Interviewer: The target is endoribonuclease YbeY from Actinomycetota: MEILISDRQNNLKIDALSLKELAEFTLVFEEVDNLAELSMVFVDEEEIERLNSQYRGAEEPTDVLSFPLFDKVPQEKTEHLLMLGDVVICPSVARRNALEMRRSLEKELNMLLVHGILHLLGYDHIEPKDEILMKMRQKEILKKFAQSRSDNK

The starting antibody Fv, numbered sequentially along each chain, is: VH: EVQLVESGGGLVQPGGSLRLSCAASGFTNKVQYMHWVRQAPGQGLEWVAYITGKKGDTSYADSVKGRFTISADTSKNTAYLQMNSLRAEDTAVYYCARIGYTEYGGRFFFTSPYWGQGTLVTVSS VL: DIQMTQSPSSLSASVGDRVTITCRASQSMFMTLAWYQQKPGKAPKLLIYSALNLESGVPSRFSGSRSGTDFTLTISSLQPEDFATYYCQQYNIFTFIFTFGQGTKVEIK

This is the structural model for those sequences.
């Protein structure tokens, strides 16, 4: 299991170790093979606005973008690493949203990362039923992760 | 029905100019900008330029920088390639291609780029 | 300017053979790769997108694989209509640039 990290911004300090642990927890919770690989990328507002304009046609920054390599992750085991894709997060936008929602930045980044990983694994929100399922799974993962860290104190 | 139609190719002398057009129809996503790709006789595919995003971000291959200009008219859903100071090595079939990424259920997939049929540019004295 | 190394540049094979074409990318992050087939006088045709996904209407004898920076197109049982030139194409999600491999000409014996 390989979690690749690229920090392309210097506005905020990122606790990369904690986010890597959350990514690994999420993949284990979702029963993904140990030979899985993904990347998480942190970008500034200008860069994520460029990406959002290119891929979504929006002119404003966004907080997270997900670029899966599969529509559905293959279930057959392989002997080589399976690249799932990239999750791109803007910490500056996440901070603004966290303040608006009365959450810590840490909680907001955790929510965005789990959301992005679930997208890499094939979750979507095309239909309202699918959106509800994805949000429920996201909340469950975050709750279980927080419990696991508290138990290890 | 999704279509890309190139036009404006032809015979031109070295040092001359041509303007290629790529008219797009049938696309439903918000991204309306294009890539140009060329293929010289008997050779491989070479990316030339893109224009994308509402701000009109552009990029060019080193072989054409300073000579070619890509632009778009979003009201006409059309991209253009202005080719100046043409050289014999610019002789090629020029294809336009639309970026294959789309948002689907909150995810961004690289999907089929759409390709035009191509337009021939011949640079010959 | 990201390099793609495509190999071999050409090959000859018989109908029914397994054919393997390889592209090596300079990096593994922020990129995806597509495989195209091109026949003389035609625009390129997409076979495989995002390294592994078969395009709709493409025969199941075509498949893609990825191991780090090594990408492979496989034709499990070569058919007469598979005579063509094959290209890999790298796409960088941050720069929006397409970079093509040099091509592999597949000739049927």

Where do they meet?

Designer: Around the target's helical Y55, the strand from L65 to P68, a strand surface near D86, and loops carrying D71 and I126. All structures and binding effects here are computed, not measured.

Interviewer: What does light-chain F30->H + N53->R do?

Designer: F30 touches target S6 and V41, its backbone bonding to D86, while N53 hydrogen-bonds to target L69's backbone. The pair is predicted to strengthen binding and becomes the working design. H30 hydrogen-bonds to target D86, and R53 forms a salt bridge with D71. Both plausibly suit these acidic partners, but their contributions can't be separated.

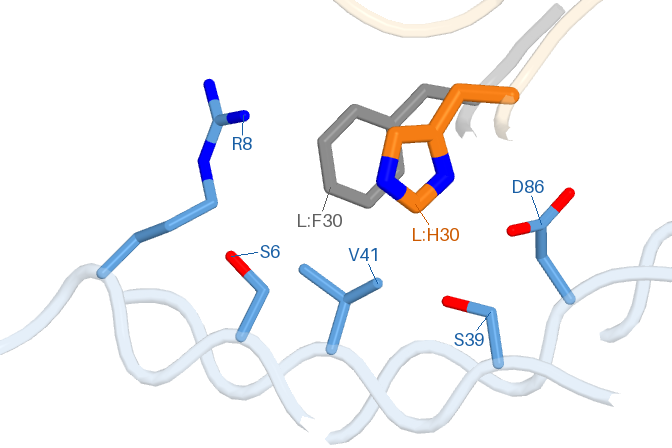
Light-chain F30->H near target S6, V41 and D86, with the old side chain gray, the new orange and the target blue. In every panel, a dashed line is a polar contact in that particular model; the text follows the consensus of the predictions, so the two can differ.

Interviewer: And heavy-chain E103->K + light-chain R53->F?

Designer: E103 pairs with target R56, and R53 with target D71. This variant ranks far lower. Neither replacement can be placed reliably, though losing both charge pairs is a likely cause.

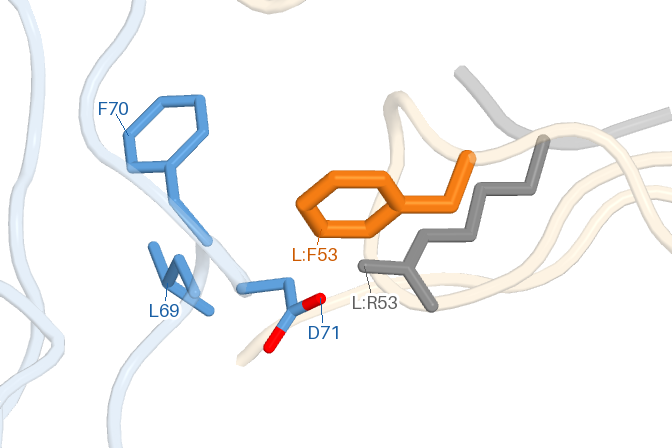
Light-chain R53->F beside target L69, F70 and D71.

Interviewer: What about light-chain F96->D?

Designer: F96 lies against target R50, L51, Q54 and Y55. The modelled interface deteriorates. Aspartate gains a salt bridge to target R50, but heavy-chain Y50 and D57 lose their bonds to that arginine. The charge apparently can't replace the ring's broad coverage.

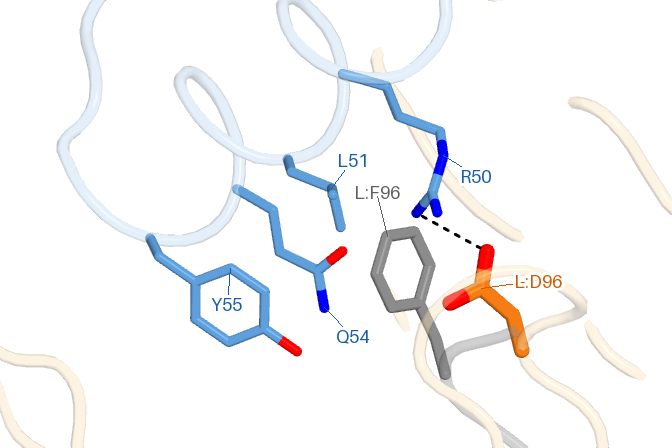
Light-chain F96->D among target R50, L51, Q54 and Y55.

Interviewer: Heavy-chain Y101->P + F108->L?

Designer: Y101 touches target Y55 and bonds to its backbone. F108 contacts target Y55, R56, L65 and F67, with a backbone bond to S66. The combination is expected to enhance affinity and is carried forward. P101 still touches Y55, and L108 keeps everything except R56. An aliphatic side chain may fit that hydrophobic patch better, though neither swap is isolated.

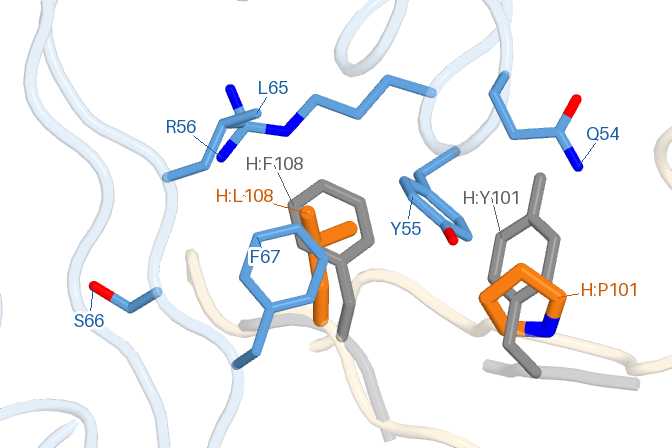
Heavy-chain Y101->P + F108->L with target Y55, R56, L65 and F67.

Interviewer: How does heavy-chain G105->Q fare?

Designer: G105 bonds backbone to backbone with target H125. The variant is expected to be a much weaker binder. Glutamine reaches target D124 and I126, but that bond disappears, as does heavy-chain G106's to target H119. The turn probably needs glycine's flexibility.

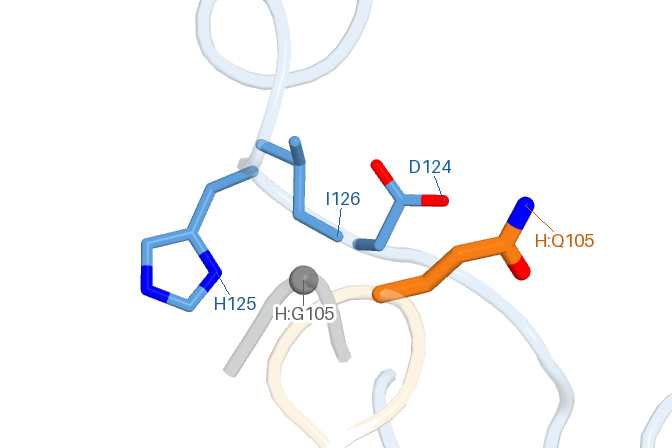
Heavy-chain G105->Q beside target D124, H125 and I126.

Interviewer: And heavy-chain Y104->L + G105->T?

Designer: Y104 rests on target I126, next to G105's bond with H125. Predicted binding weakens sharply. L104 finds no lasting contact, T105 touches I126, and the same backbone bonds vanish. A distorted turn could again be responsible, although both swaps may contribute.

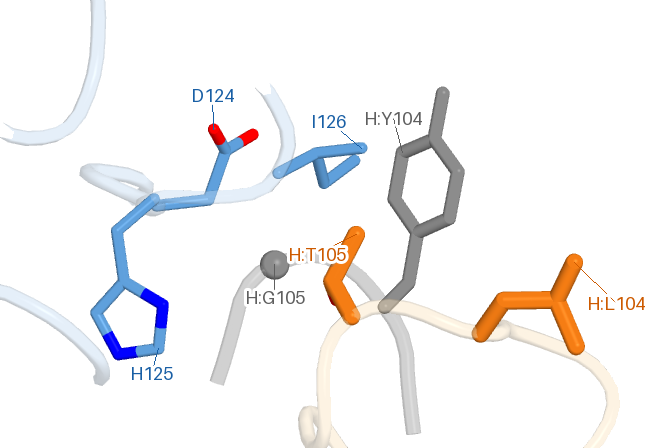
Heavy-chain Y104->L + G105->T near target D124, H125 and I126.

Interviewer: What happens with heavy-chain F110->L + light-chain Y91->I?

Designer: F110 contacts target Y55 and F67, while Y91 both touches and hydrogen-bonds to Y55. The modelled interface deteriorates badly. L110 retains only Y55, and I91 has no consistent partner, suggesting that the smaller side chains lack the rings' reach.

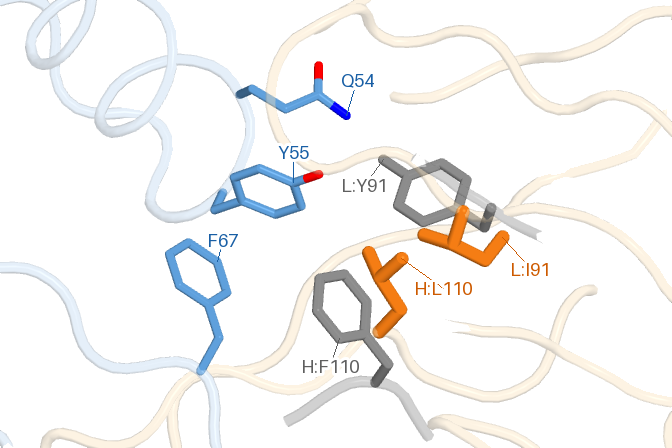
Heavy-chain F110->L + light-chain Y91->I around target Q54, Y55 and F67.

Interviewer: Heavy-chain G105->H?

Designer: This again replaces the glycine bonded to target H125, and it ranks lower. Histidine meets target D124, but the loop's bonds to H125 and H119 are lost. Added side-chain contact seems poor compensation.

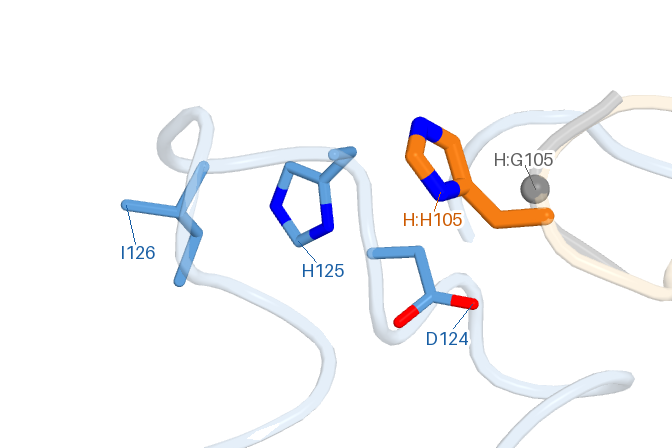
Heavy-chain G105->H alongside target D124, H125 and I126.

Interviewer: What of heavy-chain K54->N + L108->I?

Designer: K54 grazes target S53, G57 and E59, and L108 sits against target Y55, L65 and F67. Predicted binding is essentially unchanged, so the working design stays. N54 brushes S53 and G57, and I108 adds target R56. Heavy-chain E103 loses its salt bridge and G106 its bond to target H119, so gains and losses may cancel.

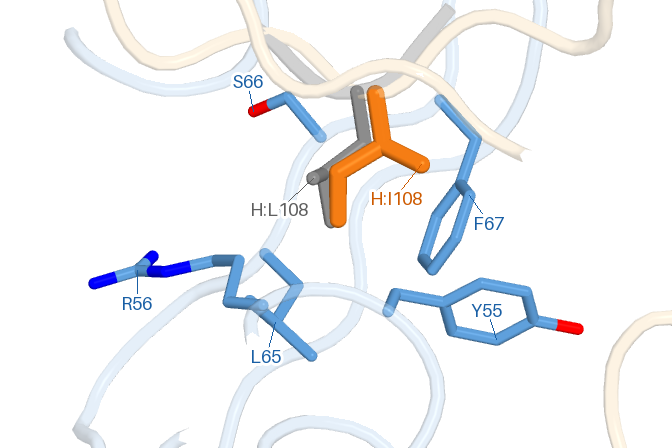
Heavy-chain L108->I with target Y55, R56, L65 and F67.

Interviewer: And light-chain Y91->W?

Designer: Y91 leans on target Y55 and hydrogen-bonds to it. The swap is expected to reduce affinity. Tryptophan keeps the contact without the bond, and light-chain F96 loses target R50. Tyrosine's size and hydroxyl probably both matter.

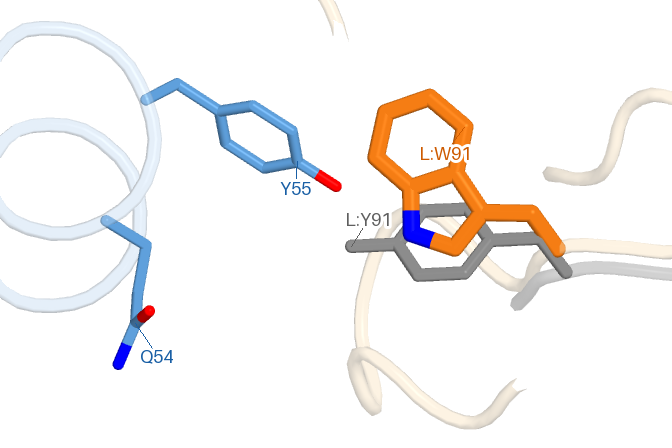
Light-chain Y91->W beside target Q54 and Y55.

Interviewer: What about heavy-chain L108->I alone?

Designer: L108 touches target Y55, L65 and F67 and bonds to the S66 backbone. This variant is expected to be a stronger binder and becomes the working design. Isoleucine keeps those contacts, so they don't explain the gain, though its branching may seat the loop better. Elsewhere, light-chain S50 and R53 pick up target L69 and F70 respectively, while heavy-chain E103 loses its salt bridge.

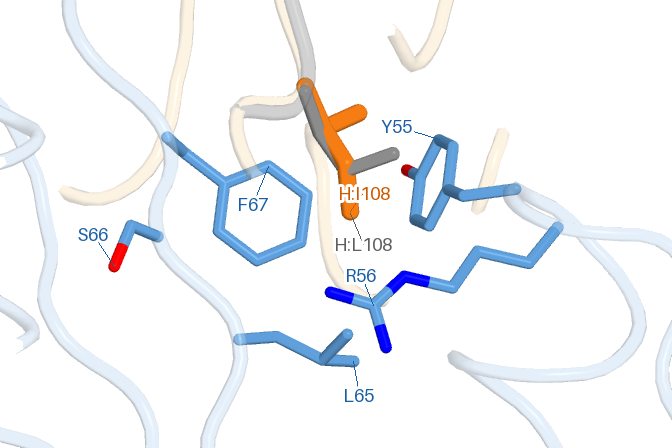
Heavy-chain L108->I against target Y55, L65, S66 and F67.

Interviewer: Heavy-chain T52->N + I108->L?

Designer: T52 only skims target Q54, and I108 occupies the hydrophobic patch. The pair is predicted to weaken binding greatly. N52 gains hydrogen bonds to Q54, while L108 loses target L65. Giving up isoleucine probably contributes, and the new bonds don't rescue it.

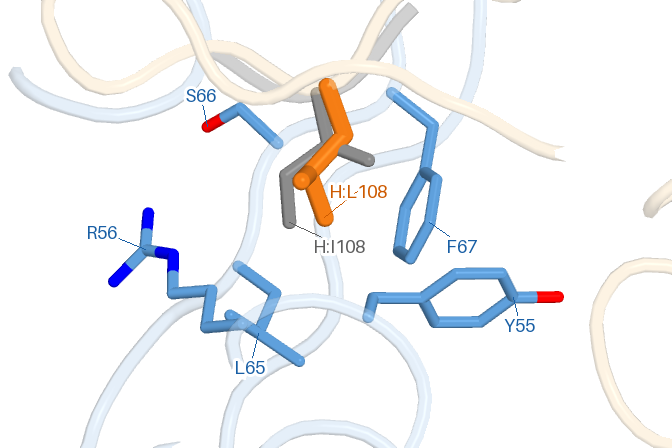
Heavy-chain I108->L near target Y55, L65 and F67.

Interviewer: How about light-chain R53->N?

Designer: R53 now rests against target F70. The reversion ranks lower. Asparagine regains its bond to target L69's backbone, but light-chain S50 loses its own, so the exchange may not repay arginine's lost contact.

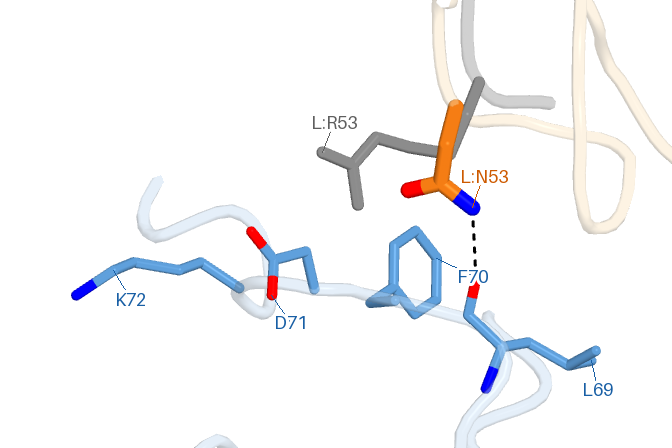
Light-chain R53->N beside target L69, F70 and D71.

Interviewer: And heavy-chain P101->Y + light-chain R53->N?

Designer: P101 touches target Y55, and R53 target F70. The modelled interface improves, and both swaps are kept. Y101 holds Y55 and bonds to target Q54's backbone, while N53 bonds to L69's. Heavy-chain E103 regains its salt bridge with target R56, and G106 bonds to target S66. Since R53->N alone ranks lower, tyrosine appears to make the difference here, perhaps by positioning its loop.

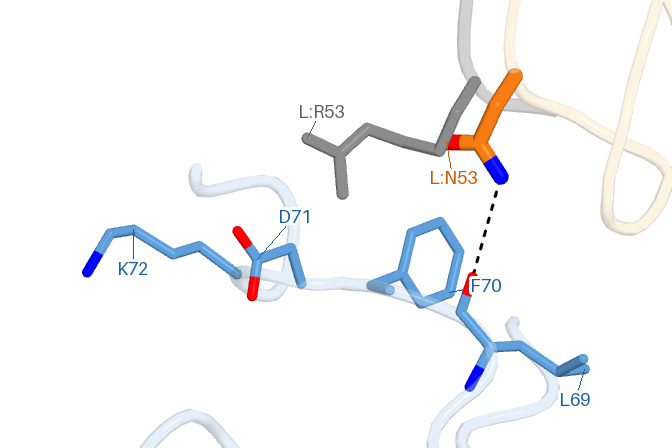
Light-chain R53->N with target L69, F70, D71 and K72.

Interviewer: What does heavy-chain Y104->S do?

Designer: Y104 lies on target I126. The variant ranks about level and isn't adopted. Serine just brushes target H119, H125 and I126, suggesting that the ring contributes little.

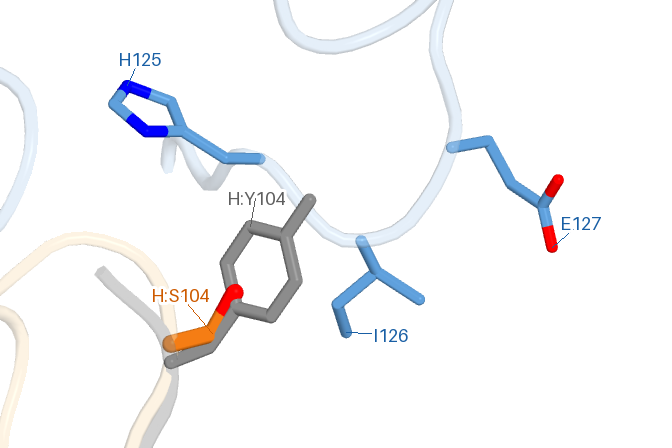
Heavy-chain Y104->S near target H125, I126 and E127.

Interviewer: Which design comes out best overall?

Designer: After the reversions, it differs from the start only by light-chain F30->H + heavy-chain F108->I, yet it is expected to be a much stronger binder, with a confidently modelled interface.

Its sequence is: VH: EVQLVESGGGLVQPGGSLRLSCAASGFTNKVQYMHWVRQAPGQGLEWVAYITGKKGDTSYADSVKGRFTISADTSKNTAYLQMNSLRAEDTAVYYCARIGYTEYGGRIFFTSPYWGQGTLVTVSS VL: DIQMTQSPSSLSASVGDRVTITCRASQSMHMTLAWYQQKPGKAPKLLIYSALNLESGVPSRFSGSRSGTDFTLTISSLQPEDFATYYCQQYNIFTFIFTFGQGTKVEIK

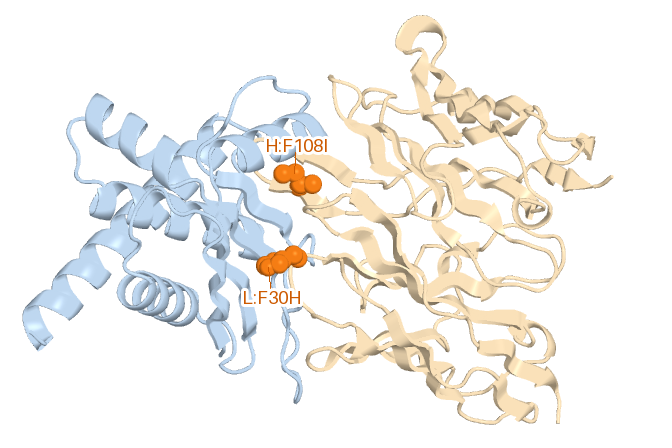
The final complex, with the target pale blue, the binder pale orange and side chains that differ from the start as orange spheres.

Interviewer: So what does this target want from a binder?

Designer: The predictions favor a hydrophobic core around target Y55, L65 and F67, with isoleucine at heavy-chain 108 supported by the rings of heavy-chain Y101 and F110 and light-chain Y91 and F96. Around that core, they favor polar partners: light-chain H30 for target D86, heavy-chain E103 for target R56, and light-chain N53 for target L69's backbone, though each is supported only in combination with another swap. Heavy-chain R107 and F109 and light-chain I93 and F94 also make broad contacts, but no variant tests them.

Heavy-chain 105 is best left as glycine, whereas neighboring 104 tolerates serine. The predictions disfavor aspartate at light-chain 96, tryptophan at light-chain 91, and shrinking the core rings at heavy-chain 110 and light-chain 91 together. A new salt bridge or hydrogen bond is unlikely to pay when it comes with a poorer hydrophobic fit.